Q: A binder has to pair its charged and polar groups with the target's while keeping greasy side chains out of water. What surface poses that problem here?

A: A largely helical site on a DUF309 domain-containing protein from Rhodobacterales, mixing aromatic, aliphatic and charged residues. Every structure and binding change here is a computer prediction, not an observation.

Q: The target sequence is: MKRPENIPLPPHAYVPGRNARHEESLFEAFHASVQPWMSFAELEETLAWRAGWVFVQHGYFWEAHEVLEPVWMTLEDGPKRQFVQGVIQAANAALKLKMNRPNAVRRLCDIADGHLDACGEVDAIMALPLSEVRRFVEETRGEANLIGGYYAL

The starting binder, a 64-residue minibinder and our first baseline, is: QKDDEDEEIIDYFERKRRYIWRMMKRLKRHDKNPEEILKFLRIVIRYLSELFMLYIFGDDDDDQ

Folding the sequences together gives this model.
């Protein structure tokens, strides 16, 4: 039962400076799915968590950041929190790539890798494989390097 | 352009402030013991610190 289509996608992918900001109400259901007293097991089942990587996969990078932040805020210090920070920074890096900011992309990819490294030797956290996130970070970094290499000014 | 970026940053921070305030109100209604309240306060302080670091180090000015 891996049906991600039950996750409502935003009407567009917001890119600062390029198109319209979303109304705050767009994120209300995602934010409300997280309560400050939730355990790790409860957080794993939230709409906010389930939406985060789906949004990344569909190119909704700003929105992934928005829905993942309550999960990140609520998690206790440890590998699980490091992982969610890593996913958030991977999304931020991809957003900066769409904004044509390759130096920021590279820095954010390095930060994301650091968070992923801090997860220890695990295959997956909250049903998301670390290798999938690492691949995304490497692809994002690679695109920034290609842009930066051509414009080495 | 830069007005949009400044307005976005201000709006982003205001939305986070409102979200944190709503969470604090939910905690008050949930009748948490003092240890849970202190844990939540530490989480909020950590979160705000990390948000500011995201803005500082994720800044898009480095491309010039």
């Amino acid at each position: 039962m891996k049906r991600p289509e039950n996750i409502p996608l935003p009407p567009h992918a917001y890119v600062p400076g390029r198109n319209a900001r979303h109304e705050e109400s767009l994120f209300e259901a995602f934010h409300a799915s997280v309560q400050p007293w939730m355990s790790f097991a409860e957080l794993e089942e939230t709409l906010a968590w389930r939406a985060g990587w789906v949004f990344v996969q569909h190119g909704y990078f700003w929105e992934a950041h928005e829905v993942l932040e309550p999960v990140w805020m609520t998690l206790e210090d440890g590998p699980k929190r490091q992982f969610v920070q890593g996913v958030i920074q991977a999304a931020n890096a991809a957003l900066k790539l769409k904004m044509n900011r390759p130096n920021a992309v590279r820095r954010l990819c390095d930060i994301a890798d650091g968070h992923l490294d801090a997860c220890g030797e695990v295959d997956a956290i909250m049903a998301l494989p670390l290798s999938e996130v690492r691949r995304f970070v490497e692809e994002t970094r690679g695109e920034a390097n290609l842009i930066g290499g051509y414009y080495a000014l | 352009q830069k007005d949009d970026e400044d307005e976005e940053i201000i709006d982003y921070f205001e939305r986070k402030r409102r979200y944190i305030w709503r969470m604090m109100k939910r905690l008050k209604r949930h009748d948490k013991n003092p240890e849970e309240i202190l844990k939540f306060l530490r989480i909020v302080i950590r979160y705000l610190s990390e948000l500011f670091m995201l803005y500082i180090f994720g800044d898009d000015d480095d491309d010039q």

Is this binder improved by Met23→Lys with Asp63→Glu?

A: It appears not; predicted binding worsens. Position 23 is in the binder's first helix and 63 in its tail. Neither version docks convincingly, so contacts offer no explanation.

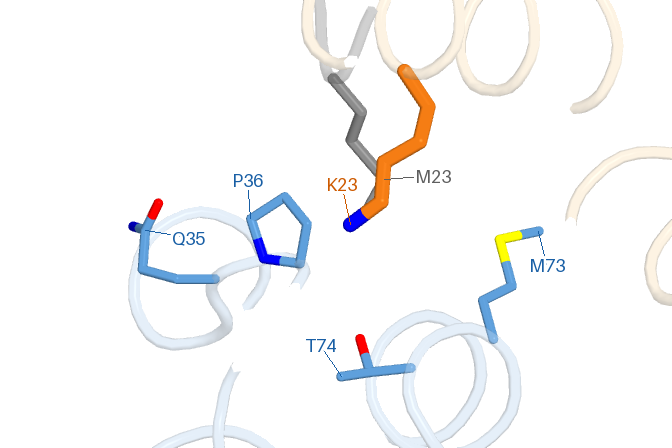
Met23→Lys near target Pro36 and Met73, with the old side chain gray, the new one orange and target residues blue. These views use one predicted model apiece and draw its polar contacts as dashes; the text follows the consensus of the predictions, so the two can differ.

Q: Up, down, or flat: binding after Tyr19→Leu with Met23→Leu?

A: Down, in the prediction. Both first-helix positions stay hydrophobic, but placement remains uncertain and neither mutation can be singled out.

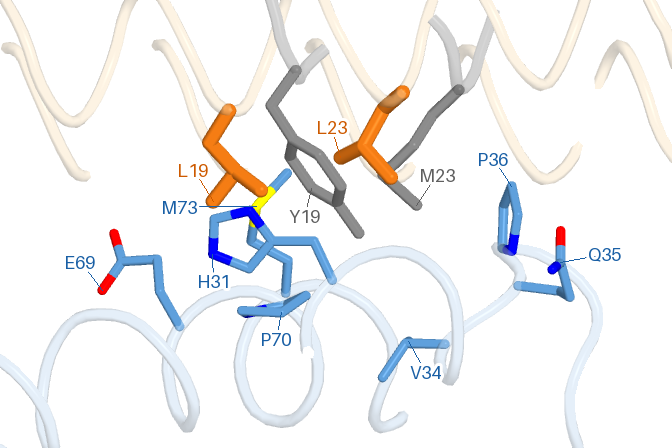
Tyr19→Leu and Met23→Leu near target His31, Pro36, Pro70 and Met73.

Q: How does binding shift, if at all, with Lys16→Leu?

A: It isn't predicted to shift. The first helix loses a positive charge, and the binder still lacks a reliable placement.

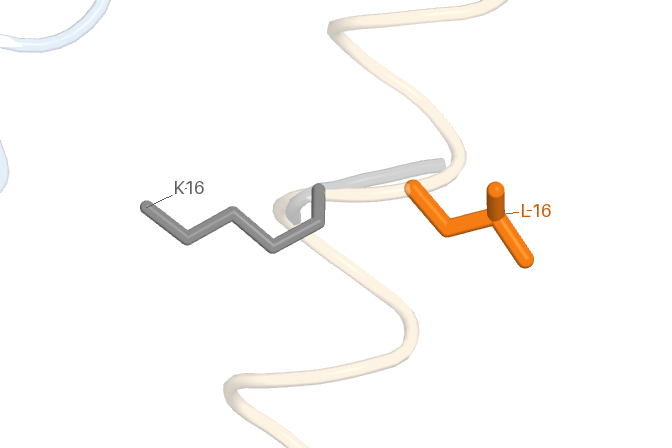
Lys16→Leu, with the old binder overlaid on the new pose and no target residue near enough to draw.

Q: Is the mutant with Tyr19→Arg, Arg46→His and Asp62→Gln a stronger binder?

A: No, it's predicted to be weaker. Charges change in both helices and the tail, with no trustworthy contacts to show which matters.

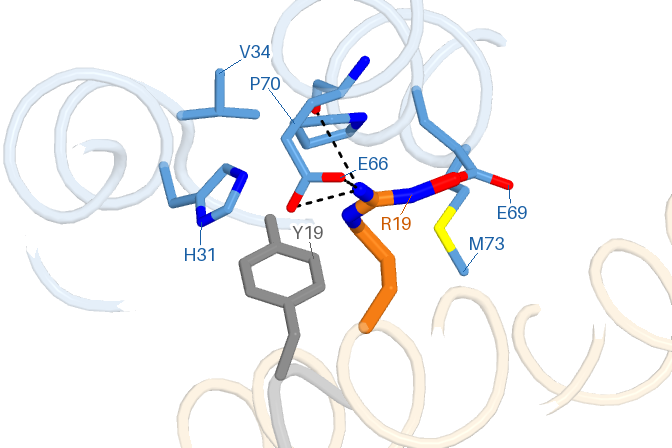
Tyr19→Arg near target His31, Glu69, Pro70 and Met73.

Q: Would Arg18→His leave it binding any differently from the baseline?

A: Yes, more weakly, by prediction. A long, positive first-helix side chain becomes shorter and mostly neutral, but the docking is too uncertain to give a cause.

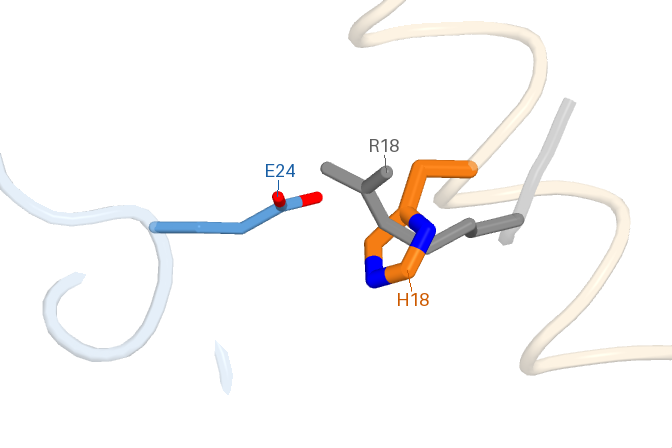
Arg18→His near target Glu24.

Q: Say we make Phe57→Leu. Gain, loss, or no real change?

A: No real change is predicted. Removing this ring late in the second helix leaves the docking unresolved, and the starting binder remains the baseline.

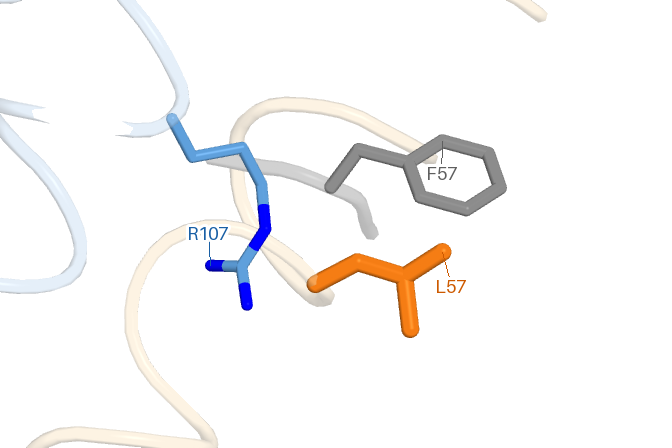
Phe57→Leu near target Arg107.

Q: Is the binder improved by Ile43→Arg?

A: It appears so in the model, and we keep it. A credible pose emerges, with this second-helix arginine hydrogen-bonding to the backbone of target Met73 and Thr74 and resting against Glu76. Carbonyls at a helix's end often lack partners, so arginine may anchor there in a way isoleucine cannot.

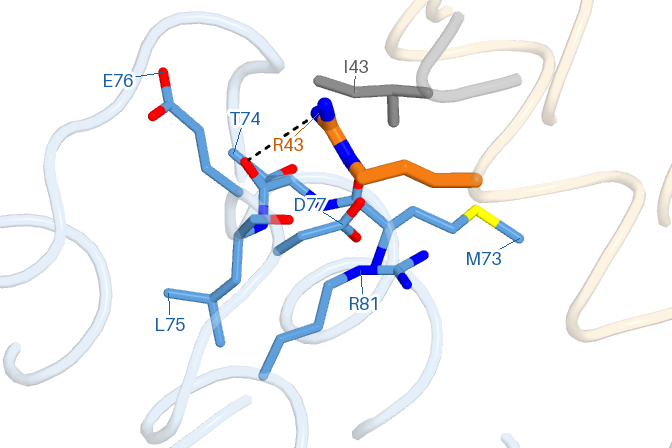
Ile43→Arg near target Met73, Thr74 and Glu76.

Q: Up, down, or flat after Tyr12→Arg?

A: Up, as computed, so it joins the baseline. This first-helix tyrosine lay against target Trp62 and hydrogen-bonded to Glu69; arginine bonds to His65 instead. Binder Glu5 also gains a salt bridge to target Arg101, and binder Glu8 settles against target Tyr14 and Pro16, so the benefit may come from reseating the helix.

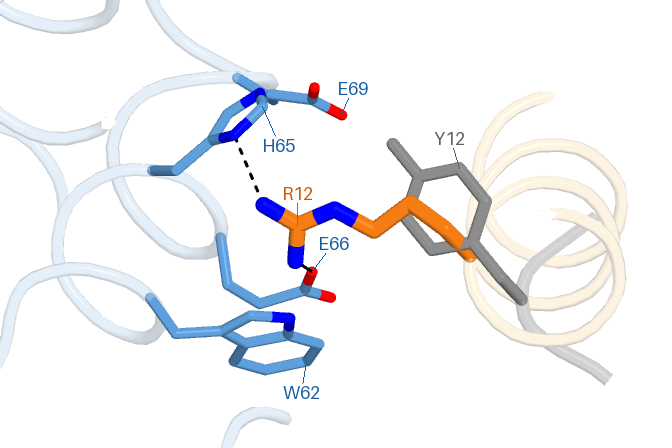
Tyr12→Arg near target Trp62, His65 and Glu69.

Q: How does binding shift with Glu8→Leu and Arg18→Tyr?

A: Sharply downward, the model says, and the pose becomes unreliable. In the first helix, Glu8 hydrogen-bonded to target Tyr14 and Trp62 and formed a salt bridge with Arg21, while Arg18 bridged to target Glu24. Losing both charge pairs plausibly loosens the helix, though their shares are unknown.

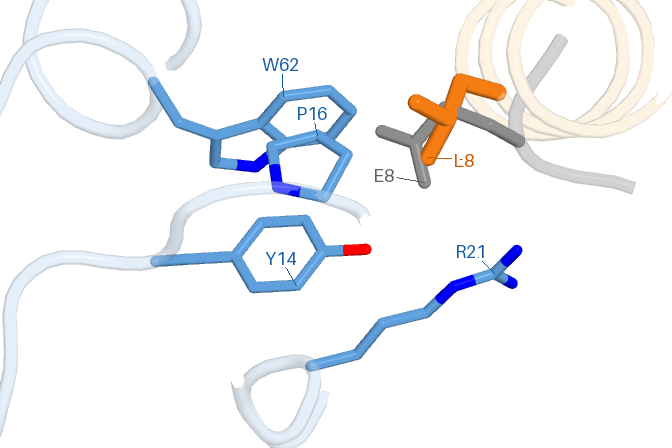
Glu8→Leu near target Tyr14, Pro16, Arg21 and Trp62.

Q: Is the mutant with Arg26→Tyr and Gly58→Pro stronger?

A: No, weaker in the prediction. First-helix Arg26 lay against target Trp37, which tyrosine only grazes. At the second helix's end, proline loses glycine's faint contact with target Ala104 and Arg107. The pose shifts, perhaps from poorer packing, proline straining the helix, or both.

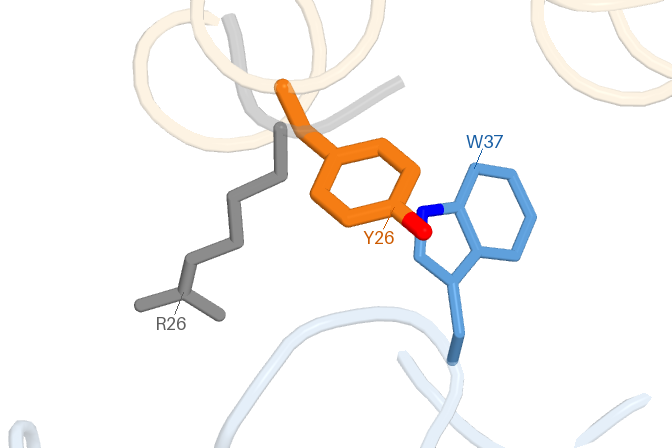
Arg26→Tyr near target Trp37, with the old binder overlaid on the new pose.

Q: Would Tyr47→Gly with Gly58→Ala bind any differently?

A: Yes, more strongly as modelled, and both are kept. Second-helix Tyr47 touched target Glu69, Trp72 and Met73; glycine merely brushes Trp72 and Arg81. Ala58 now nestles against target Ala104 and Leu108, its backbone bonding to Arg107. Less bulk at 47 may let the helix settle, and alanine favors helices, but neither mutation is tested alone.

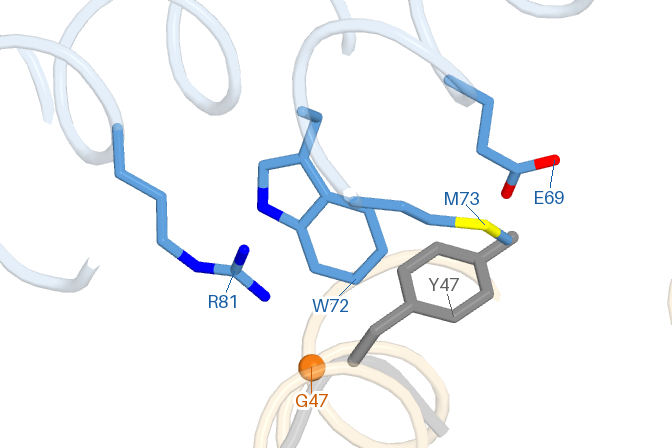
Tyr47→Gly near target Glu69, Trp72, Met73 and Arg81.

Q: Say we make Tyr19→Leu alone. Gain, loss, or no real change?

A: A predicted gain, carried forward. Leucine touches the same target residues as tyrosine, His31, Pro70 and Met73, while binder Met23 gains contact with Pro70. The smaller side chain may fit this patch more snugly. Its earlier loss came alongside Met23→Leu, in a binder without a settled pose.

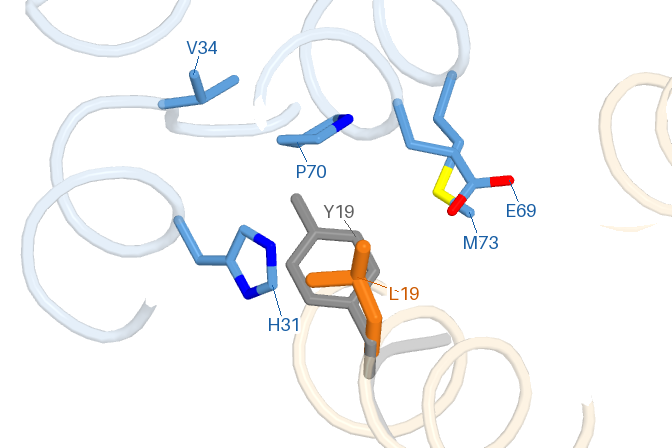
Tyr19→Leu near target His31, Pro70 and Met73.

Q: Is the binder improved by Arg15→Ser with Val44→Arg?

A: It appears not; predicted binding falls steeply and the docking turns uncertain. First-helix Arg15 bonded to target His22's backbone and lay against Glu24 and Trp62, a reach serine lacks. Second-helix Val44 touched target Met73, where arginine adds bulk and charge. Either could be responsible.

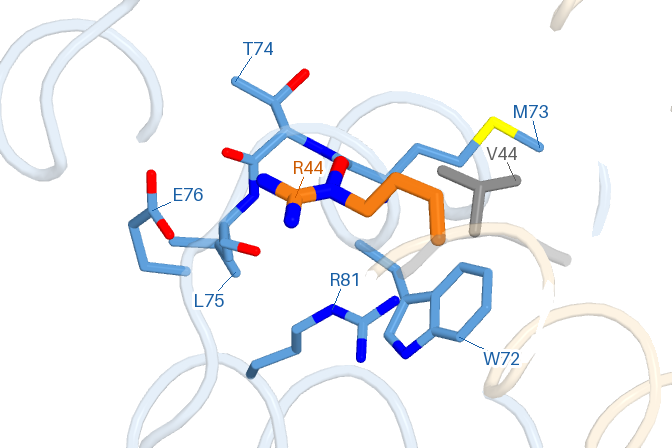
Val44→Arg near target Trp72, Met73 and Arg81.

Q: Up, down, or flat after Leu54→Glu?

A: Flat, by prediction, so the baseline stands. This second-helix glutamate keeps leucine's contact with target Ile111 and adds hydrogen bonds to Gln85, Gln89 and His115. The cost of pulling a charge from water may cancel them, and binder Tyr55 loses contacts too.

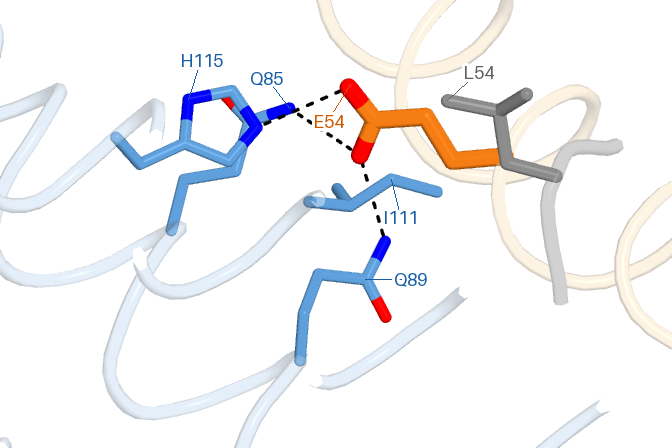
Leu54→Glu near target Gln85, Gln89, Ile111 and His115.

Q: How does binding shift with Phe40→Leu?

A: It is predicted to drop greatly, leaving no dependable pose. This second-helix ring rested on target Met73. Aromatic rings pair well with methionine's sulfur, and leucine, though hydrophobic, probably cannot supply the same broad contact.

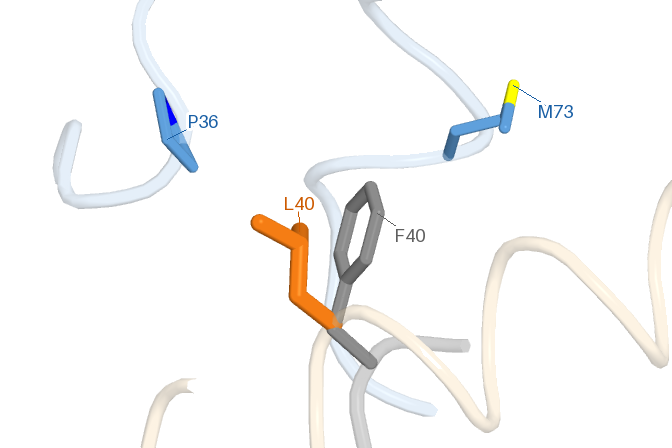
Phe40→Leu near target Pro36 and Met73.

Q: Is the His30→Lys mutant stronger?

A: No, it's expected to bind about as well, and is not kept. At the first helix's end, both side chains lie against target Trp37, suggesting some tolerance there.

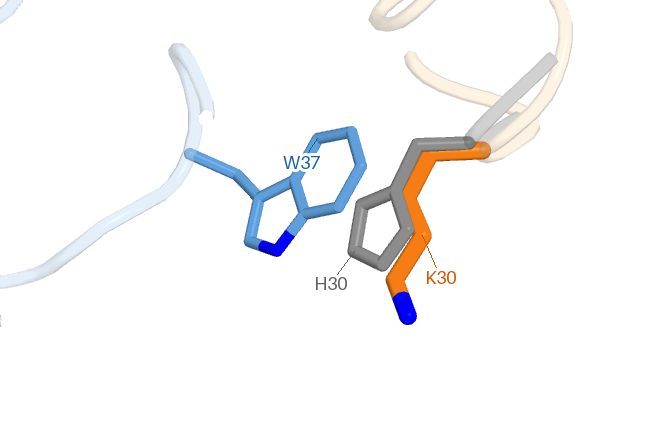
His30→Lys near target Trp37.

Q: Would Val44→Asn with Leu51→Met bind any differently?

A: Essentially no differently, as computed, so neither is kept. In the second helix, Asn44 still touches target Met73 and adds hydrogen bonds to its backbone and to Arg81. Met51 retains leucine's contact with target Trp72 but loses Ile88 and Gln89. These gains and losses may offset.

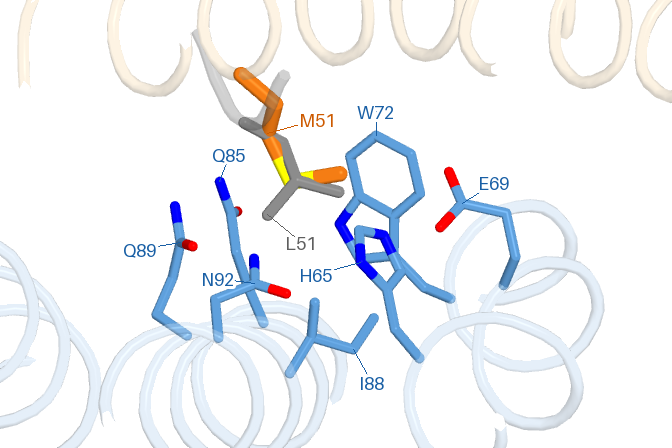
Leu51→Met near target Trp72, Ile88 and Gln89.

Q: Say we combine Leu51→Met, Leu54→Glu and Tyr55→Asn. Gain, loss, or no real change?

A: A predicted gain, and all three are kept. Met51 lies against target Trp72, Gln85 and Ile88, and Glu54 again bonds to Gln85, Gln89 and His115. Tyr55 touched target Asn92, Leu95 and Lys96; asparagine instead bonds to Gln89. The first two appeared in neutral mutants, so the three may cooperate, but Asn55 is never tested alone.

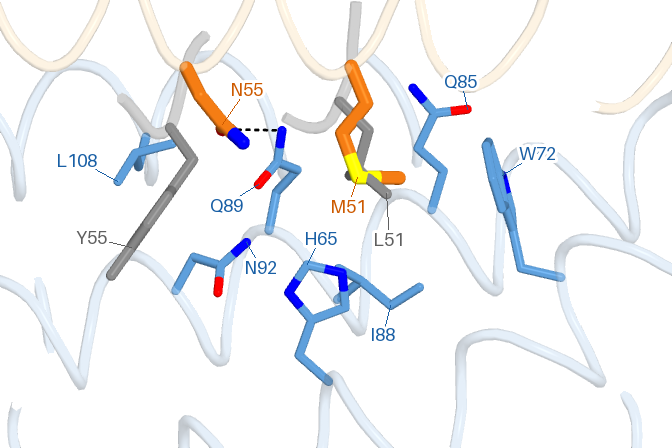
Leu51→Met and Tyr55→Asn near target Trp72, Gln85, Ile88 and Gln89.

Q: Which design comes out best?

A: That triple mutant, which also carries Arg12, Leu19, Arg43, Gly47 and Ala58. It has a confidently modelled interface and far better predicted binding than the start.

Its sequence is: QKDDEDEEIIDRFERKRRLIWRMMKRLKRHDKNPEEILKFLRRVIRGLSEMFMENIFADDDDDQ

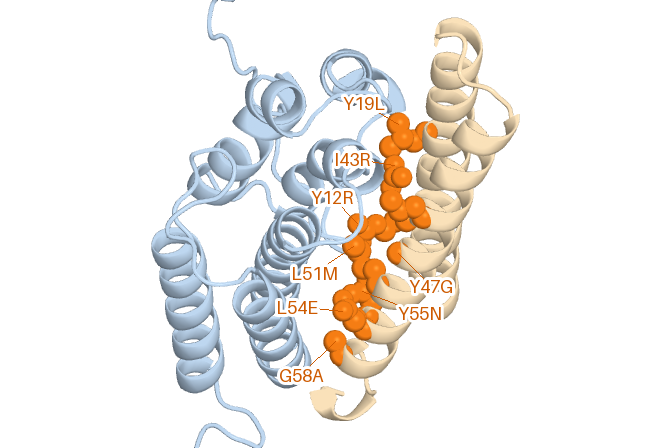
The final complex, with the target pale blue, the binder pale orange and side chains differing from the start as orange spheres.

Q: What does this target want from a binder?

A: The predictions favor hydrophobic cover for target Pro36, Pro70 and Met73, from binder Leu19, Met23 and especially aromatic Phe40. Beside it they favor arginine at 43 to reach the target's backbone, and arginine at 12 for target His65. Binder Glu8 and Arg18 pair with target Arg21 and Glu24, with binder Arg15 reaching between them.

Along the second helix, they favor small residues at 47 and 58 as a pair, and Met51, Glu54 and Asn55 as a set, matching target Trp72 and its polar neighbors Gln85 and Gln89.

They disfavor leucine at 40 and, in paired mutants, removing the charges at 8 and 18, serine at 15 with arginine at 44, and tyrosine at 26 with proline at 58. Extra hydrogen bonds alone do not guarantee a predicted gain.